# Minibinder mutants against a Digenea ADF-H domain-containing protein

Target sequence: MSKPEVAAVSSEASETLQKFKFRKSKTHDVLILKIDRKSLLIEQENFVEDIPLDNLVDELPSHEPRYVLVIYRYEKELGRVVYPYCMVFSTPEGCPPMLKMLYTASLPSVVEKSGVGKVFELRDVEDFSEAWLREQLENER

Starting minibinder: PEVLEMTKAEARDLFELTFNRFVRQYPLYEGARPVFRRIFEGNINDPEFLRWFIRFDARDHGATVDEMRDFLRSR

Computed backbone of the complex, before any changes:
């Protein structure tokens, strides 16, 4: 049974998501997706390789939602490094409620196409930081 | 914070009016009304969600929250 969806991930964004997920990057990387309201397609808005995560707030609008795919370079003890892959679903209070509903309705499509296992909601862009993301990831394990 | 004195019937009227306005600008979304309504209904018991909804709609009309509430009650 298909999930109720409104906007679909475009073919181009699907290809970008696959390349992003399977990158052999050694850095924090971010892929930002948005819905084009006229076409009902989810498209890449921005890709930032090697981003200082505390700077991510500067990439997010305070008046519109966004889907933010993150590869987080997490250094564990003894020099081991892992790369958790997750989504930050930005739904700031300044956005129109109809847009929040549109992004919420379309979220399952993005989760499916991106393959993320964890989604963390961000309701105030200014709350985002590397420390915040680390806390979300550690609370999930 | 302000207590919203809005019945669920008034809240549903607000949703339909807001969605009608949205569809006038973006006619493609008419078919999605049931999906949007389901999301609205899932949040109808959240006072913070409703305050956000009515505040945003009033702002788009250049009205105060109280003026919009009075409009809804006059229907």
């Amino acid at each position: 049974m298909s999930k109720p969806e409104v906007a679909a991930v475009s073919s181009e964004a699907s290809e970008t998501l696959q390349k992003f997920k399977f990158r052999k990057s050694k850095t924090h990387d971010v892929l930002i997706l948005k819905i084009d309201r006229k076409s009902l397609l989810i498209e890449q808005e921005n890709f930032v390789e090697d981003i200082p995560l505390d700077n991510l707030v500067d990439e997010l609008p305070s008046h519109e939602p966004r889907y933010v795919l993150v590869i987080y370079r997490y250094e564990k003890e003894l020099g081991r490094v892992v790369y958790p892959y997750c989504m930050v679903f930005s739904t700031p209070e300044g956005c129109p409620p109809m847009l929040k509903m549109l992004y919420t309705a379309s979220l399952p499509s993005v989760v499916e196409k991106s393959g993320v296992g964890k989604v963390f909601e961000l309701r105030d862009v200014e709350d985002f930081s590397e420390a915040w993301l680390r806390e979300q990831l550690e609370n999930e394990r | 914070p302000e207590v919203l004195e809005m019945t669920k019937a008034e809240a549903r009227d607000l949703f339909e009016l807001t969605f009608n306005r949205f569809v006038r600008q973006y006619p493609l979304y008419e078919g999605a009304r049931p999906v949007f309504r389901r999301i609205f209904e899932g949040n109808i018991n959240d006072p913070e969600f409703l305050r956000w909804f009515i505040r945003f709609d009033a702002r788009d009309h250049g009205a105060t929250v109280d003026e919009m509430r009075d409009f809804l009650r006059s229907r």

All structures and binding outcomes here are computed predictions, not experimental measurements.

## Helix 3 and the target loop around Gly94

The first mutant is D57S, at a helix 3 position where the binder's Asp57 has no lasting contact with the target. It is predicted to bind far better than the starting design and becomes the baseline, the design that later mutants build on and are compared with. Ser57 only grazes target Pro97, but its neighbours adjust: binder Arg59 gains a hydrogen bond to the backbone of target Gly94, and binder Phe56 trades target Cys95 and Pro96 for Glu93. The benefit is probably indirect, with removal of the carboxylate letting helix 3 settle against this loop.

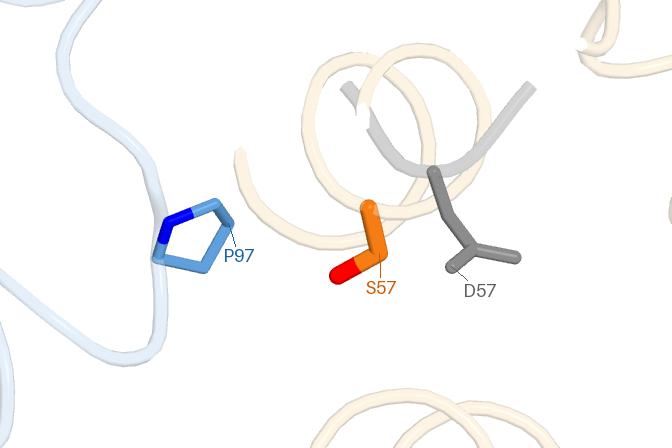
D57S beside target Pro97, with the old side chain in gray, the new one in orange and the target in blue. The close-ups each come from a single predicted structure, whose polar contacts are dashed; some don't hold up in repeat predictions, and the text doesn't count them.

R59N replaces the binder arginine that hydrogen bonds to target Gly94. Predicted affinity is far lower. Asn59 makes no stable contact, which suggests that asparagine, though able to donate hydrogen bonds, is too short to reach the loop.

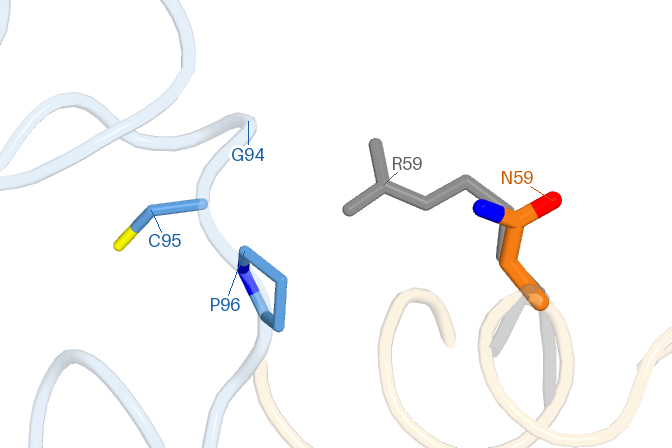
R59N with target Gly94, Cys95 and Pro96.

## The aromatic face, from target Arg37 to Met98 and Met101

Y29F removes the hydroxyl from Tyr29 in binder helix 2, which lies against target Val6, Arg37, Leu40 and Leu102 and hydrogen bonds to the Arg37 backbone. Predicted affinity is essentially unchanged, and the baseline keeps tyrosine. Phe29 loses the hydrogen bond but touches the same residues, so that bond appears to add little.

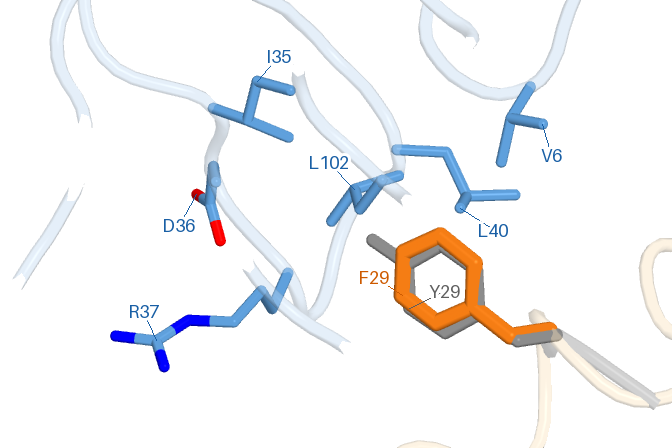
Y29F among target residues including Val6, Arg37, Leu40 and Leu102.

F53Y adds a hydroxyl to binder Phe53, a helix 3 residue resting on target Pro97, Met98 and Met101. This mutant is predicted to bind far worse. Tyr53 keeps Pro97 and Met101, but both it and binder Phe15 lose Met98, and a salt bridge between binder Arg55 and target Glu93 disappears. The hydroxyl probably fits poorly in this nonpolar patch, where it would need extra room and a hydrogen-bond partner.

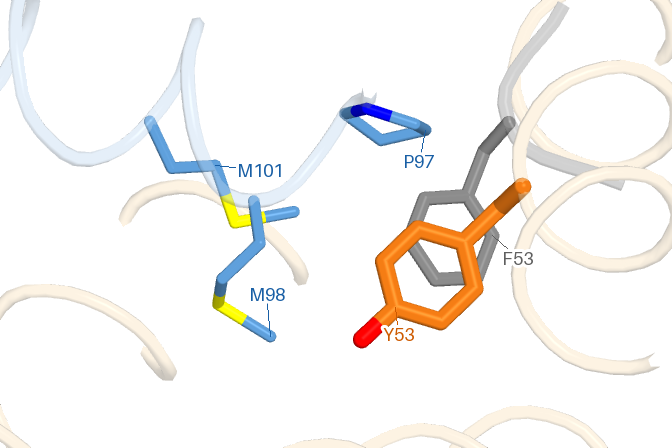
F53Y with target Pro97, Met98 and Met101.

F15I+A32S changes binder Phe15 in helix 1, which touches target Met98, and binder Ala32 in helix 2, which touches target Val6. The pair lowers predicted affinity. Ile15 meets target Met101 instead, and Ser32 hydrogen bonds to the backbone of target Glu5, while binder Tyr29 and Phe36 both lose Val6. Lost nonpolar packing may outweigh the new bond, although the effects of the two mutations cannot be separated.

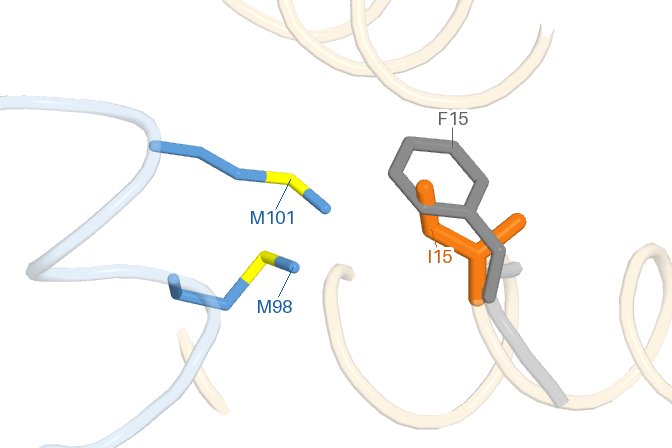
F15I with target Met98 and Met101.

Y26H alters the binder loop between helices 1 and 2, where Tyr26 leans on target Arg37. The mutant is predicted to bind about as well as the baseline and is not carried forward. His26 just brushes target Pro96, and the binder shifts on the target. Its Thr18 gains target Pro97 and its Phe22 gains Pro96 and Leu99, while its Tyr29 loses target Val6, Leu102 and the hydrogen bond to Arg37. These gains and losses may roughly cancel.

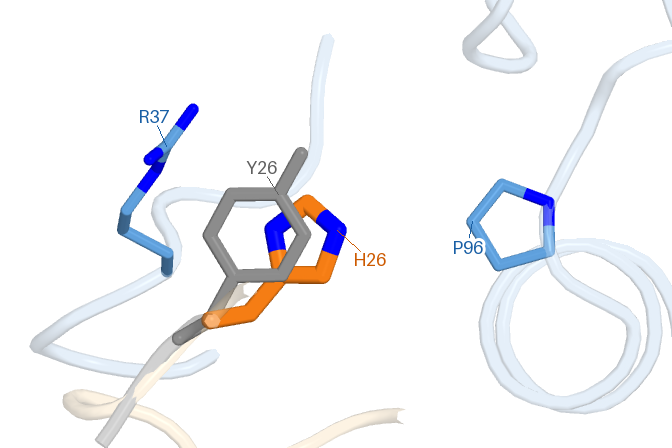
Y26H with target Arg37 and Pro96, the old binder superimposed on the new pose.

F19Y+V35I modifies binder Phe19 in helix 1 and Val35 in helix 2, which contact target Met98 and Val6 respectively. Predicted affinity stays about level, and neither mutation is kept. Tyr19 still sits on Met98, whereas Ile35 only skims target Glu5 and Leu40. The binder moves much as it does with Y26H, perhaps again offsetting losses at Tyr29 with gains along helix 1.

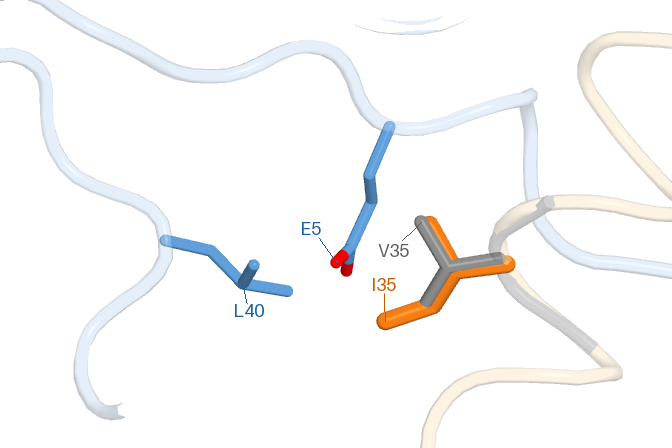
V35I with target Glu5 and Leu40, the old binder superimposed on the new pose.

F15V puts a small branched side chain in place of the binder's Phe15 ring on target Met98. It is predicted to bind worse. Val15 hardly reaches Met98, and the binder shifts, bringing its Phe22 and Tyr26 onto target Pro96 and taking its Tyr29 and Ala32 off target Val6. Position 15 seems to need enough reach to cover Met98, a reading that also fits F15I+A32S.

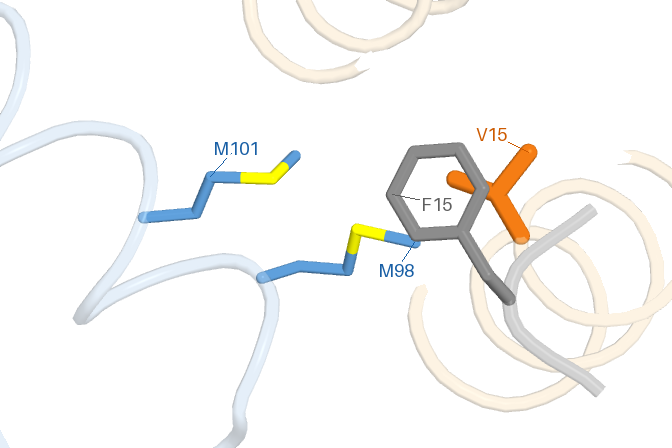
F15V with target Met98 and Met101.

## Around target Pro96 and Pro97

Y26E+F56W replaces binder Tyr26, next to target Arg37, and binder Phe56, which extends from helix 3 over target Glu93, Gly94 and Pro97. Predicted affinity falls sharply. Glu26 forms a salt bridge with Arg37 and Trp56 lies on target Pro96 and Pro97, but binder Arg55 and Arg59 lose their polar links to Glu93 and Gly94. The bulkier indole may disturb the fit of helix 3, though neither mutation is tested alone.

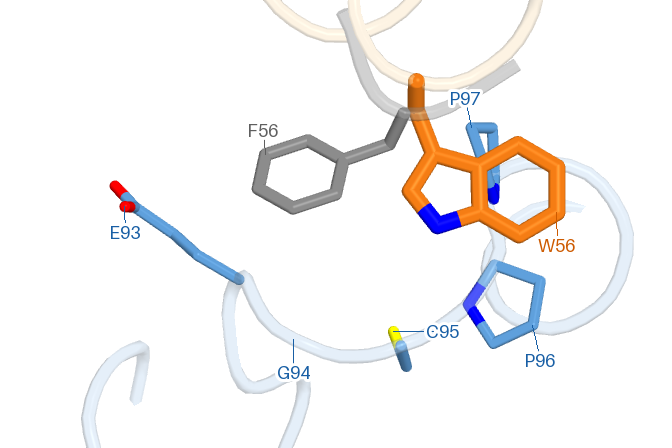
F56W with the target stretch from Glu93 to Pro97.

D60E lengthens binder Asp60, a helix 3 residue in light contact with target Pro96 and Pro97, by one methylene. The mutant is predicted to bind far worse. Glu60 retains only a faint touch on Pro96, and so small a change in contacts does not explain the loss.

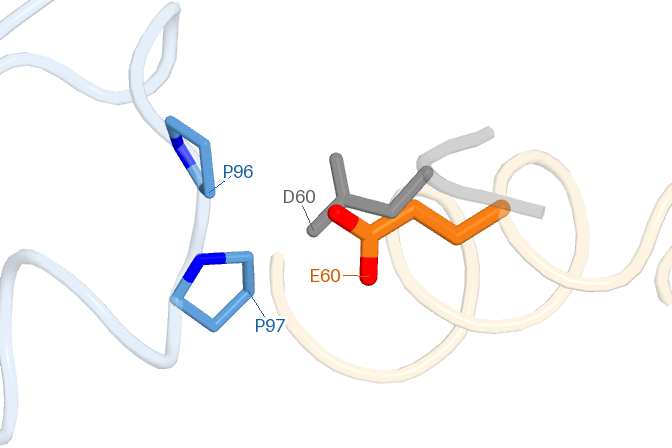
D60E with target Pro96 and Pro97.

## Helices 2 and 3 around target Met101

F36I changes Phe36 in binder helix 2, whose ring spans target Val6, Met98, Met101 and Leu102. There is little difference in predicted affinity, and phenylalanine stays. Ile36 holds only Met101 and Leu102, which suggests that a smaller hydrophobic side chain covering these two is enough.

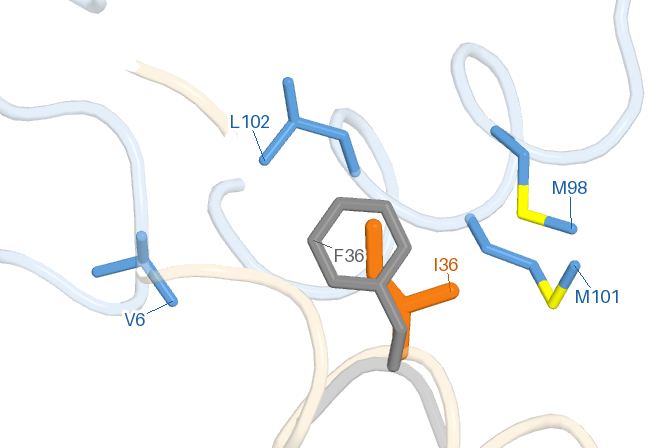
F36I with target Val6, Met98, Met101 and Leu102.

F36Q swaps the same ring, with the same nonpolar neighbours, for an amide side chain. Predicted affinity is far lower. Gln36 touches target Met98 and Met101 and hydrogen bonds to the Met98 backbone, but it loses target Val6 and Leu102 as the binder shifts. Since isoleucine is tolerated, the likely problem is polarity: one hydrogen bond may not repay the cost of taking an amide out of water.

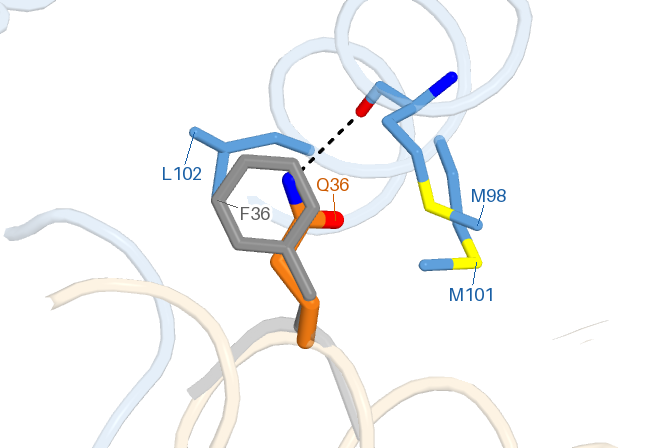
F36Q with target Met98, Met101 and Leu102, the old binder superimposed on the new pose.

Y26R+W52V replaces binder Tyr26, on target Arg37, and binder Trp52 in helix 3, which contacts target Glu93, Pro97 and Lys100 and hydrogen bonds to the Glu93 backbone. The double mutant is predicted to bind far worse. Arg26 lies on target Leu40, Val52 keeps only Pro97, and binder Tyr29 leaves Arg37. Losing the indole's broad contact is a plausible cause, but so is placing a positive charge near Arg37.

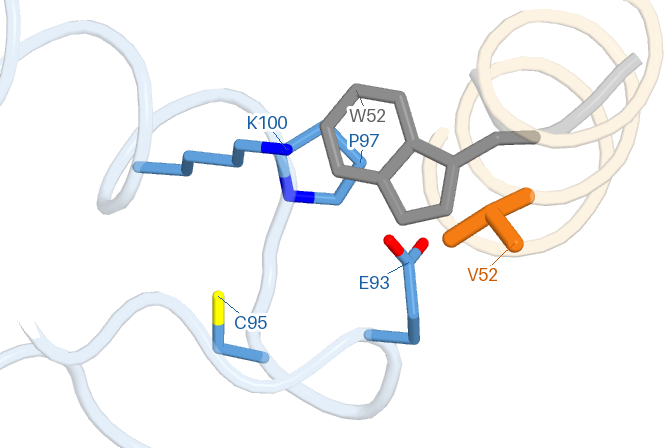
W52V with target Glu93, Cys95, Pro97 and Lys100.

Y29F+R38F revisits binder Tyr29, on target Val6, Arg37, Leu40 and Leu102, and also changes binder Arg38, a helix 2 residue with no persistent target contact. Predicted binding is comparable to that of the baseline, which is retained. Phe29 again preserves the packing without the hydrogen bond, and Phe38 does not engage the target, so position 38 probably lies outside the interface.

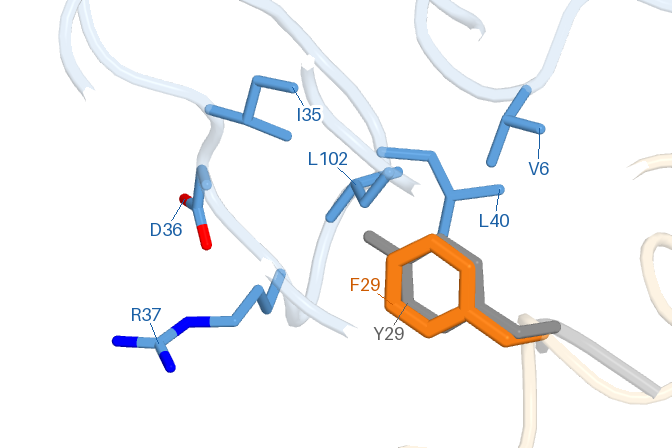
Y29F in the double mutant, with target residues including Val6, Arg37, Leu40 and Leu102.

F53I exchanges the binder ring on target Pro97, Met98 and Met101 for a branched aliphatic side chain. A large drop in predicted affinity follows. Ile53 loses Met101 and scarcely reaches the other two, and the binder shifts. Taken with F53Y, this suggests that the site needs both the size of phenylalanine and its nonpolar tip.

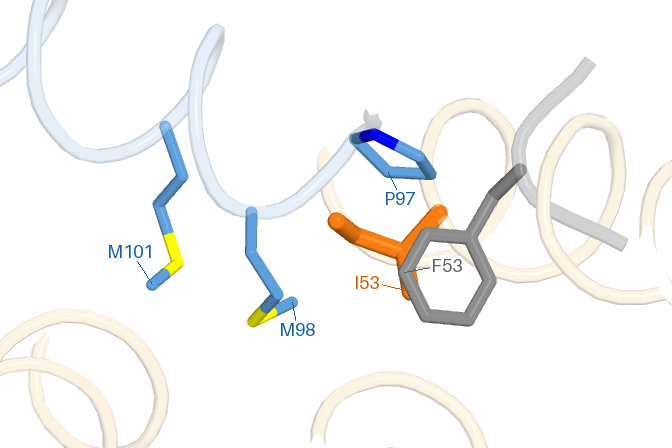
F53I with target Pro97, Met98 and Met101.

F49M changes binder Phe49, which touches target Met101 from helix 3. The mutant is predicted to bind about equally well and is not adopted. Met49 keeps that contact, while the binder shifts to put its Phe22 and Tyr26 on target Pro96. A flexible nonpolar chain can apparently stand in for this ring.

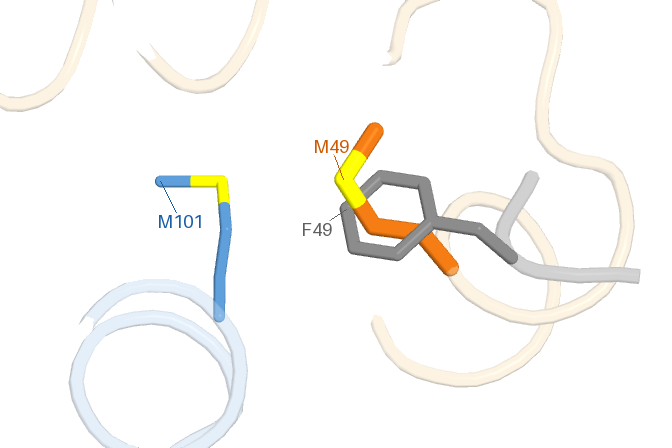
F49M with target Met101, the old binder superimposed on the new pose.

## The flanks at target Lys100 and Leu40

F56E places a carboxylate where binder Phe56 covers target Glu93, Gly94 and Pro97. Predicted affinity is higher, and F56E joins D57S in the baseline. Glu56 stays on Pro97 and forms a salt bridge with target Lys100, which probably outweighs repulsion from nearby Glu93. The binder also shifts, with its Phe22 gaining target Pro96 and Leu99. Similar movements accompany unchanged and lower predicted affinity in other mutants, so the shift alone is an unlikely explanation.

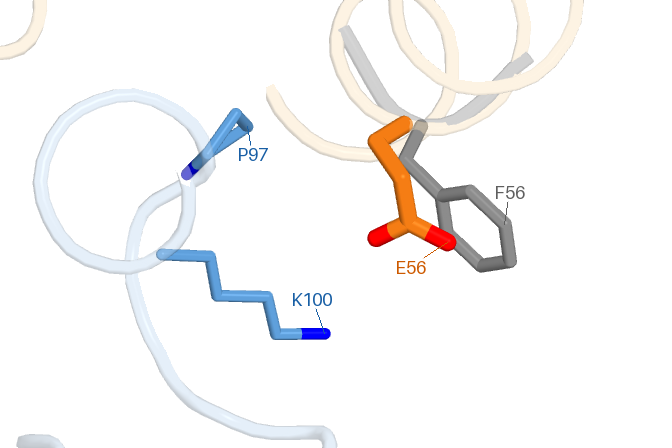
F56E with target Pro97 and Lys100, the old binder superimposed on the new pose.

F19L+A32L changes binder Phe19, on target Met98, and binder Ala32, which in this baseline only grazes target Leu40. The pair is predicted to bind better, and both mutations are kept. Leu19 maintains the Met98 contact, while Leu32 fits against target Arg37 and Leu40. Elsewhere, binder Phe40 loses target Met101, and binder Arg59 comes near the like-charged target Lys100. Fuller packing at position 32 may explain the gain, but neither leucine is tested separately.

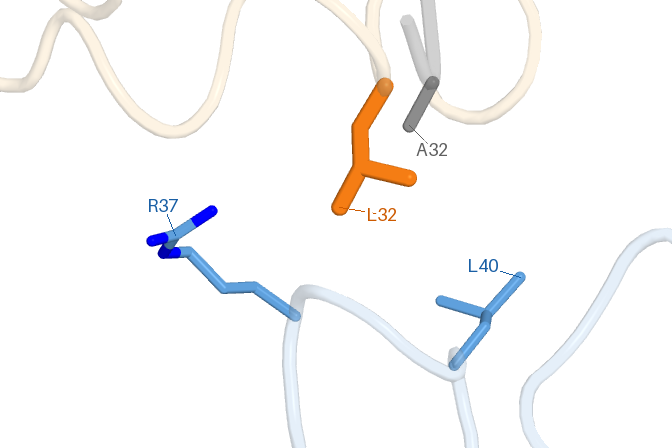
A32L with target Arg37 and Leu40.

## The whole interface

The best design overall is F19L+A32L+F56E+D57S. It is predicted to bind far better than the starting minibinder, and its interface is modelled with confidence.

Final sequence: PEVLEMTKAEARDLFELTLNRFVRQYPLYEGLRPVFRRIFEGNINDPEFLRWFIRESARDHGATVDEMRDFLRSR

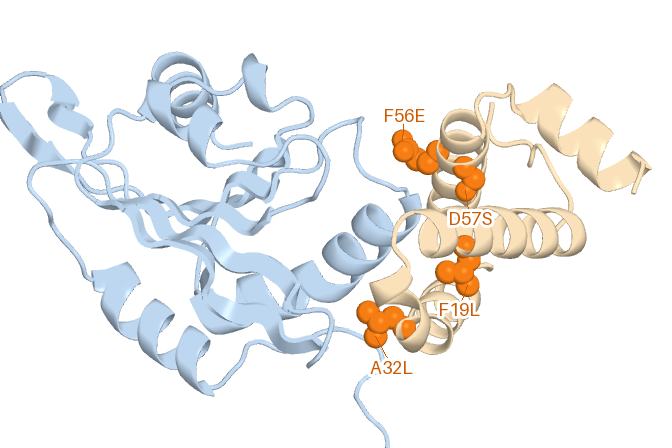
The final complex, with the target in pale blue, the binder in pale orange and the side chains that differ from the start as orange spheres.

The predictions favor a nonpolar face over the target helix that carries Pro97, Met98, Met101 and Leu102. On the binder, position 53 prefers phenylalanine to tyrosine or isoleucine, and position 15 also does best with its ring. Position 36 accepts phenylalanine or isoleucine, and position 49 phenylalanine or methionine. Binder Thr18, Leu19, Phe22, Ile39 and Trp52 complete this face, though the case for tryptophan rests on a double mutant.

Beside target Glu93 and Lys100, the favored binder residues are long and charged: Glu56 pairs with Lys100, and Arg59 pairs with Glu93 in the final model. Nearby, serine is preferred to aspartate at binder position 57, and aspartate to glutamate at 60. On the other flank, target Arg37 and Leu40 appear to suit nonpolar packing, from a ring at binder position 29 and a leucine at 32, the latter tested only with F19L.

The predictions argue against polar groups at binder positions 36 and 53, and against smaller side chains at 15, 53, 59 and possibly 52. They also caution against judging a mutant by one new hydrogen bond or salt bridge, since several mutants gain one while losing other contacts and are predicted to bind worse.